Substitutions in a minibinder against SEN15

The target is the tRNA-splicing endonuclease subunit SEN15 from Saccharomycetaceae.

Target sequence: MSVSYNGGLTGLTALVRNNLVHYQQWSDVEVVPLRDREALRGRPAQKLSNDDEEIGVEYVLPVELSQYRSSGVTLEALDKVFSQLPASCKRVVLAISSDDGTVVYYTVYQGLQRPRKN

Starting binder, the first parent: SNPYVVQIGEGFFNIYEENGEVRLAFWPEEGEEYFDTQEEFRAKLQEELPENADFFADILLSELQ

Every structure and binding outcome here is computed rather than measured.

How does D58P, in the binder's second helix, change binding? It is predicted to erode it. D58 lies against target Y68 and hydrogen-bonds to it, whereas the variant cannot be placed reliably. Proline probably both forfeits that bond and disturbs the helix.

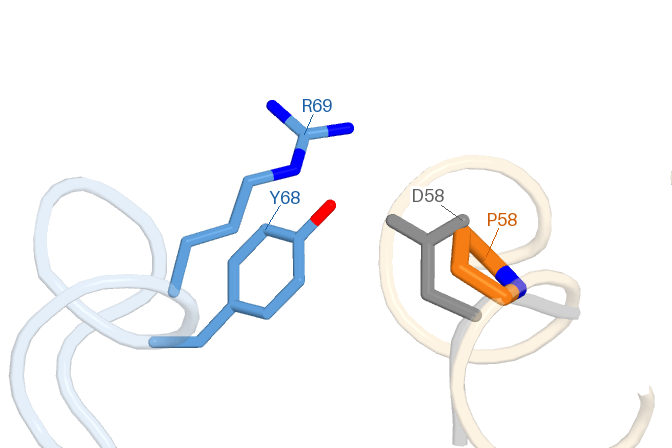
D58P laid onto the parent's pose, with the old side chain gray, the new one orange, and target Y68 and R69 blue. Throughout, dashed lines are the polar contacts of just the one model drawn; some don't hold up in repeat predictions, and the text doesn't count them.

Is the loop substitution N52W worth synthesizing for tighter binding? No, it is expected to bind worse. N52 touches target I96 and hydrogen-bonds to Y106. With tryptophan the binding arrangement becomes uncertain, perhaps because the double ring is too bulky here.

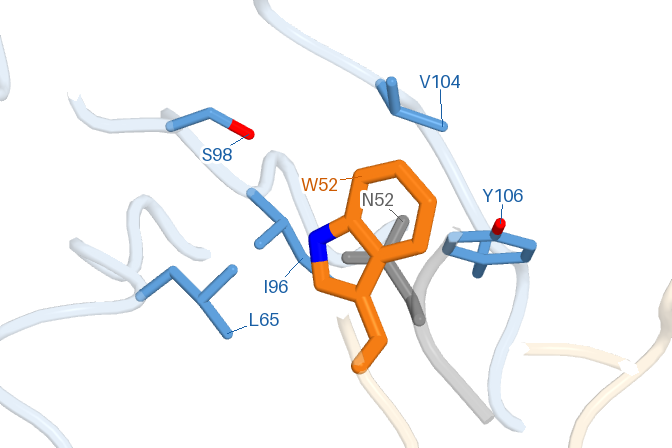
N52W beside target L65, I96, V104 and Y106.

If we swap in V5S+N52H, does the binder hold on any differently? Yes, its predicted hold is far better, and it becomes the parent. In the first strand, S5 keeps valine's backbone pairing with target Y109 and trades some nonpolar contact for hydrogen bonds to the backbone of G111 and Q113. Binder H52 keeps asparagine's contacts and also reaches target L65 and V104. Elsewhere, binder E32 gains a salt bridge with target R114. Either substitution, or both, could be responsible.

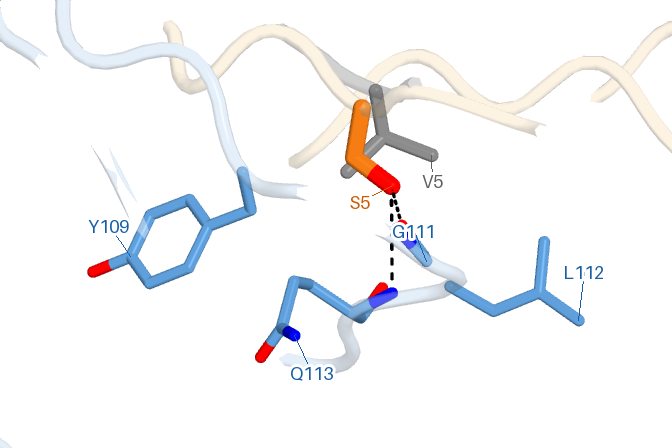
V5S beside target Y109, G111, L112 and Q113.

Which binds more tightly, the first-strand variant Y4H or the parent? The parent does, as modelled. Histidine still hydrogen-bonds to target D79 and meets L75, L78 and F82, but loses tyrosine's contact with Q110 and its bond to the D79 backbone. A smaller, more polar ring may suit this hydrophobic patch less well.

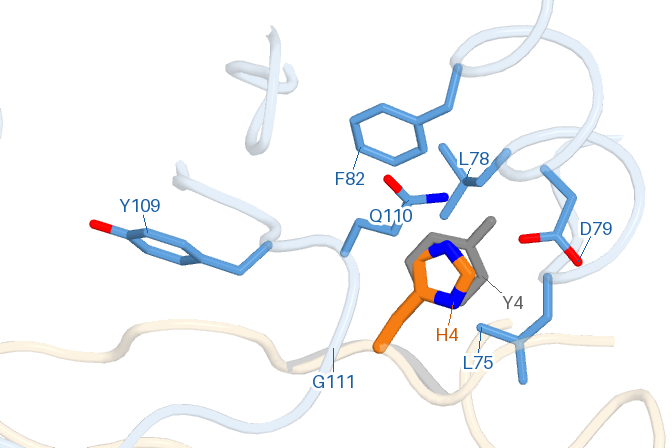
Y4H among target L75, L78, D79, F82 and Q110.

Would Q7I+D58R bind better or worse than the parent? Worse, by prediction. In the first strand, I7 preserves the backbone pairing with target T107. Binder R58 reaches the backbone of target R69, but gives up aspartate's salt bridge to that residue and its hydrogen bond to Y68. Reversing the charge is a plausible cost, though this trial does not isolate it.

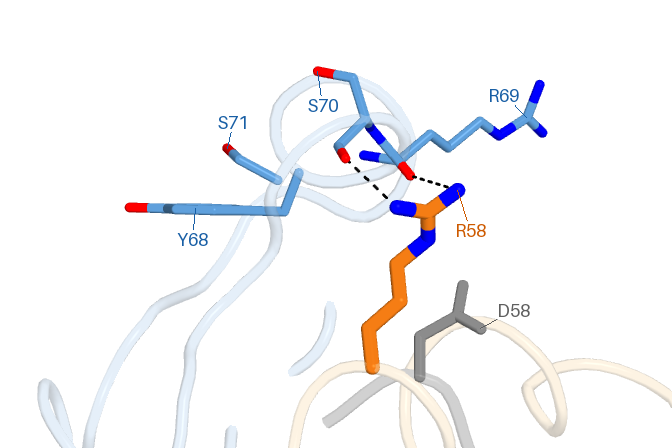
D58R beside target Y68 and R69.

Is Y4F+E32Q a poorer binder than the parent? No, it is computed to be equivalent, and the parent stays. F4 retains target L75, L78 and F82 as neighbors without hydrogen-bonding to D79, while the binder's loop residue Q32 loses the salt bridge to target R114. Neither polar interaction appears essential.

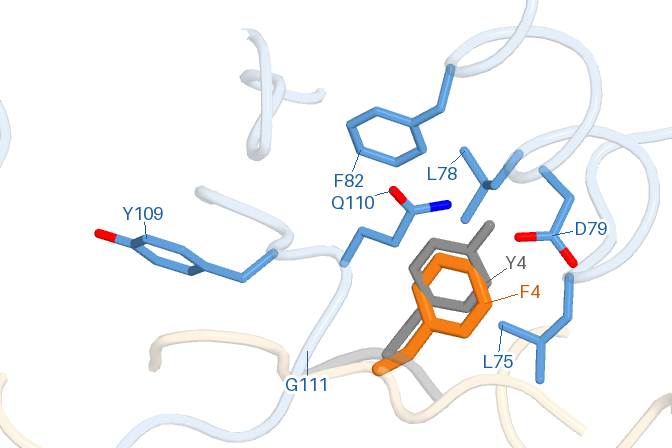
Y4F among target L75, L78, D79 and F82.

What does F12G, in the second strand, do to binding? It weakens predicted binding. The phenyl ring rests against target Y109, Q113, R114 and P115, whereas glycine makes no lasting contact. Its flexibility may also loosen the strand.

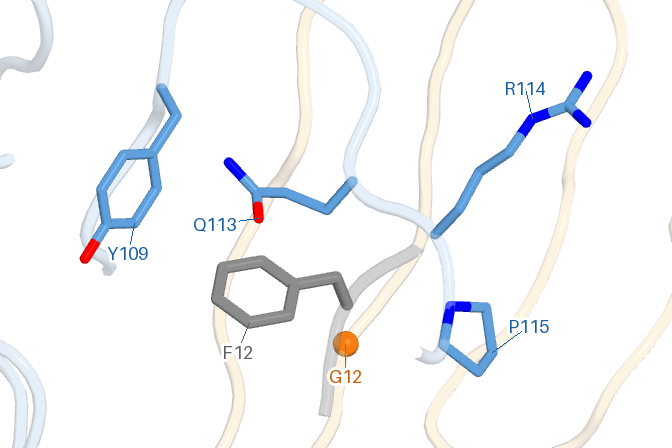
F12G beside target Y109, Q113, R114 and P115.

Is S5K+E10M worth making for a tighter grip? No, it is predicted to bind far worse. K5 loses serine's hydrogen bonds to target Y109, G111 and Q113 and only grazes the surface. In a binder loop, M10 loses glutamate's bond to target N50. Lysine may be too long to allow strand pairing, although the two effects cannot be separated.

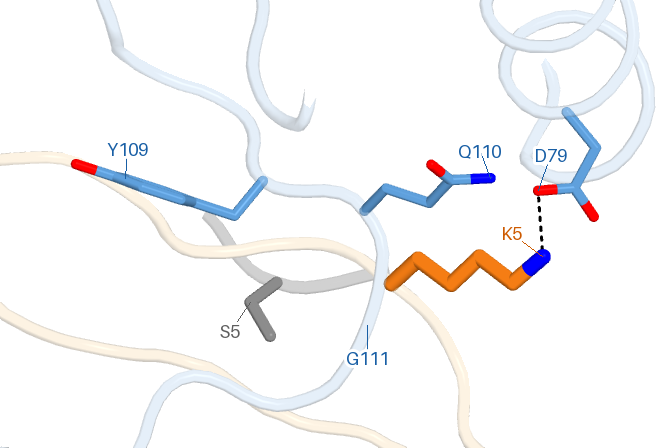
S5K near target Y109, Q110 and G111, with the parent laid onto the new pose.

Does swapping in F12Q alter the binder's hold? Yes, the modelled hold weakens. Glutamine hydrogen-bonds to the backbone of target Q113 but leaves Y109, R114 and P115. Binder S5 also loses touch with target Q113, so the cost may extend beyond the substituted position.

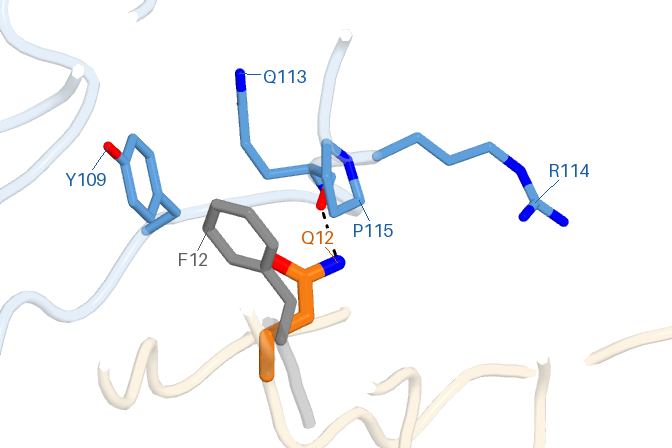
F12Q beside target Y109, Q113, R114 and P115.

Between the parent and I59L, in the second helix, which binds more tightly? I59L is predicted to, and it becomes the parent. Leucine keeps isoleucine's contacts with target V73 and T74 and adds L75 and L78. The two side chains are equal in size, so branching farther from the backbone probably fits this nonpolar surface better.

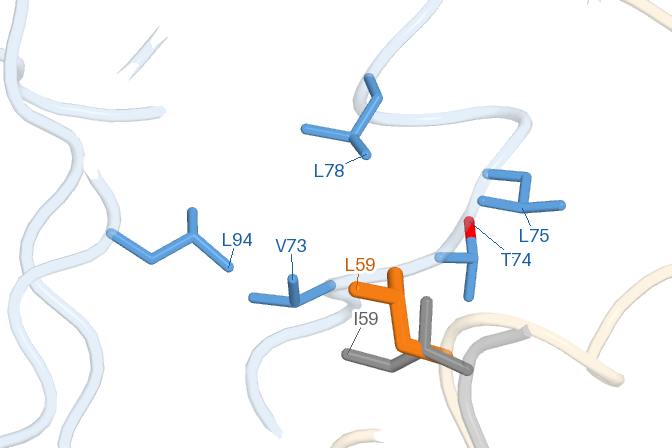
I59L against target V73, T74, L75 and L78.

Would I8W+H52T bind better or worse than this parent? Far worse, according to the prediction. In the first strand, W8 loses isoleucine's contact with target Y106. Binder T52 still hydrogen-bonds to that tyrosine but no longer reaches target V104. Poorer packing around this target strand may explain the drop, with neither substitution singled out.

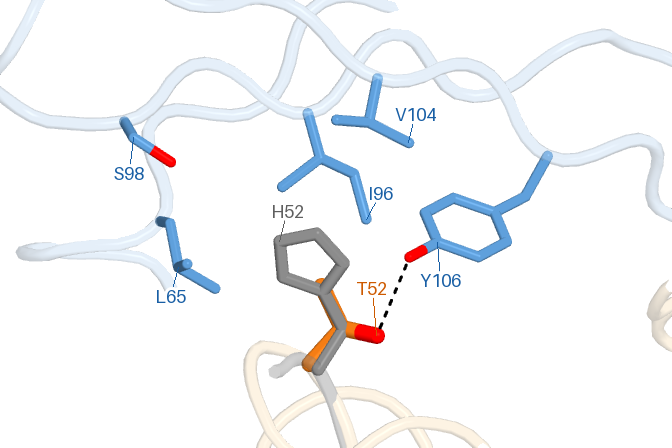
H52T beside target L65, I96, V104 and Y106.

Is the loop variant L49V a poorer binder than the parent? No, it is predicted to be better, and it becomes the parent. L49 has no persistent target contact in the outgoing parent, whereas valine settles against target Y106. The shorter side chain may sit more easily beside that ring. Binder Y4 also gains a hydrogen bond to target Q110.

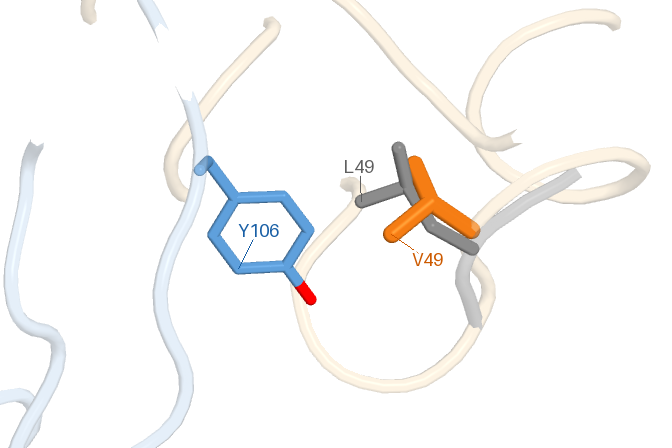
L49V beside target Y106.

How does Q7R+E51K affect binding? It is expected to erode it. R7 keeps the backbone pairing with target T107 and adds hydrogen bonds to target L48 and S49, while binder loop position 51 only brushes the target before and after. Binder P3, Y4 and V6 lose contacts, which may outweigh the new bonds.

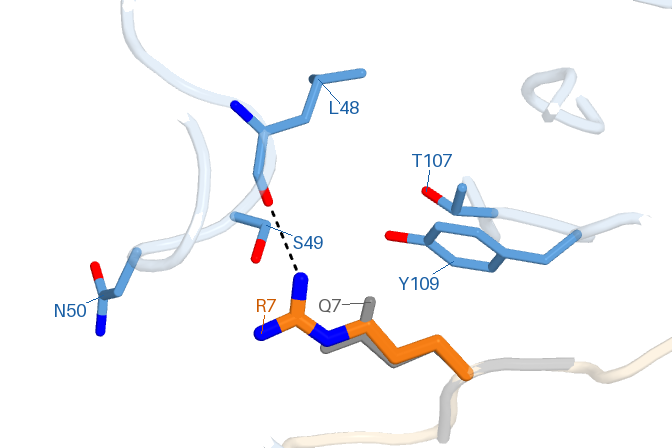
Q7R near target L48, S49 and T107.

Would P3V be worth synthesizing to tighten binding? Probably not, as predicted binding is unchanged, and the parent stays. In the loop before the first strand, valine reproduces proline's backbone hydrogen bond to target G111 and its contacts with G111 and L112. Either small nonpolar residue seems to serve.

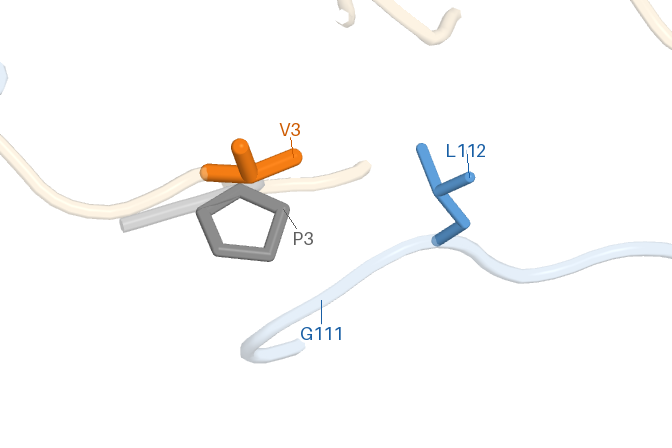
P3V beside target G111 and L112.

With F12T swapped in, does the binder hold on differently? Not really, as modelled, so F12 is kept. Threonine exchanges the ring's broad contact for a close approach to target Q113 and a hydrogen bond to its backbone. Glutamine does likewise in an earlier parent yet fares worse, so these contacts do not explain the difference. Threonine's preference for strands might.

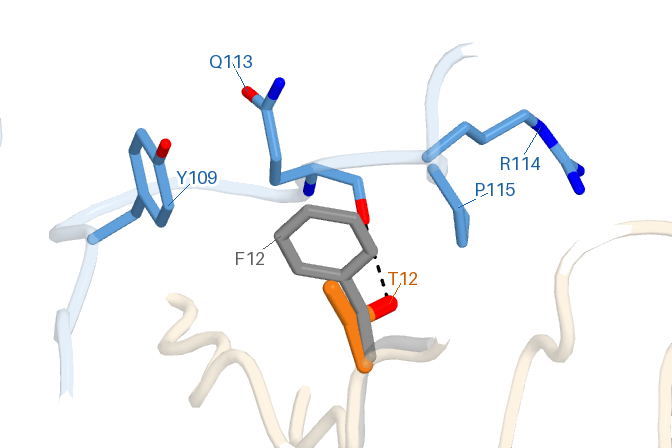
F12T beside target Y109, Q113, R114 and P115.

Which is the tighter binder, H52L or the parent? Neither, by prediction, and H52 stays. Leucine loses the hydrogen bond to target Y106 and the contact with V104, but still nestles against L65, I96 and Y106. Nonpolar contact from a medium-sized side chain appears sufficient.

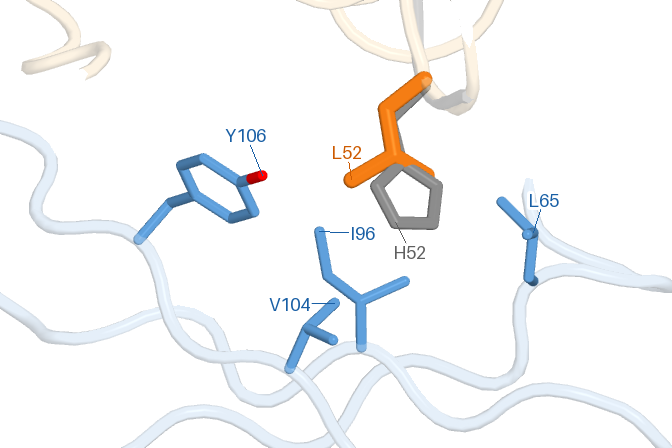
H52L beside target L65, I96, V104 and Y106.

Would N14F, in the second strand, bind better or worse than the parent? It is computed to bind worse. Both side chains touch target L112, but only asparagine hydrogen-bonds to the Q113 backbone. That bond also disappears with F12T at no evident cost, so the ring's bulk may contribute.

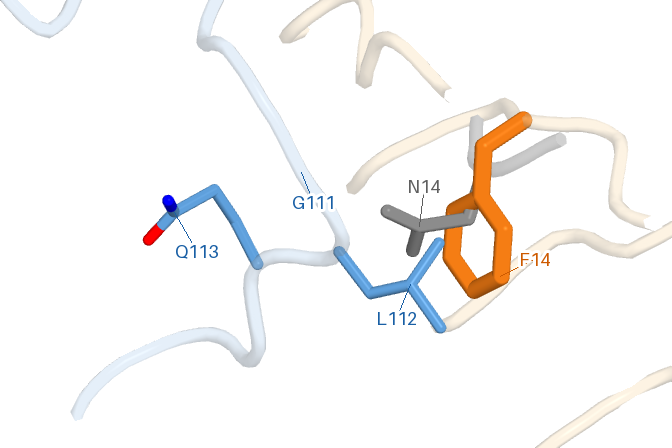
N14F beside target G111, L112 and Q113.

Does D58E make a poorer binder than the parent? No, the two are predicted to be equivalent, and D58 stays. Glutamate loses the hydrogen bond to target Y68 but still touches it and keeps the salt bridge with R69, suggesting that charge matters more than length.

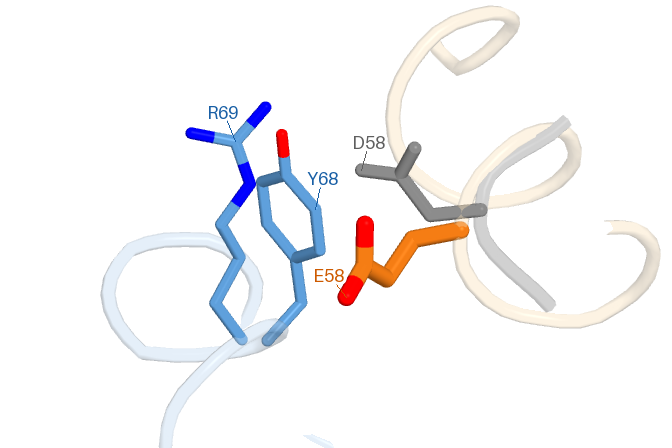
D58E beside target Y68 and R69.

The best design overall carries V5S+L49V+N52H+I59L. It is predicted to bind far better than the start, with a confidently modelled interface.

Its sequence: SNPYSVQIGEGFFNIYEENGEVRLAFWPEEGEEYFDTQEEFRAKLQEEVPEHADFFADLLLSELQ

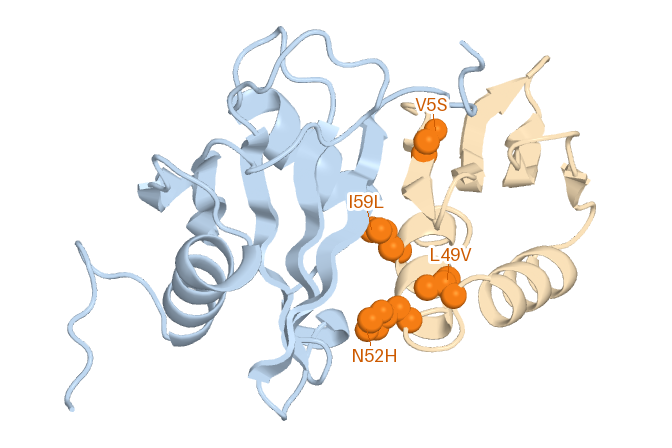
The final complex, with the target pale blue, the binder pale orange, and the side chains of V5S, L49V, N52H and I59L as orange spheres.

The predictions favor a binder whose first strand and preceding loop pair with the target backbone at T107, Y109 and G111. Along that stretch of the binder, they favor tyrosine or phenylalanine at position 4, facing target L75, L78 and F82. A small, hydrogen-bonding serine at 5 and isoleucine at 8 also look suitable, though neither position is varied alone. In the second strand, phenylalanine or threonine at 12 and asparagine at 14 suit the target loop around Q113.

The rest of the modelled interface is largely hydrophobic. It favors binder valine at 49 against target Y106, histidine or leucine at 52 against target L65 and I96, and leucine at 59 against target L75 and L78. Binder F55, never varied, also makes broad nonpolar contact, and an acidic residue at 58 complements target R69. The predictions argue against histidine at binder position 4, glycine or glutamine at 12, phenylalanine at 14, tryptophan at 52 and proline at 58. Paired trials add more tentative warnings against positive charge at 5, 7 or 58 and tryptophan at 8.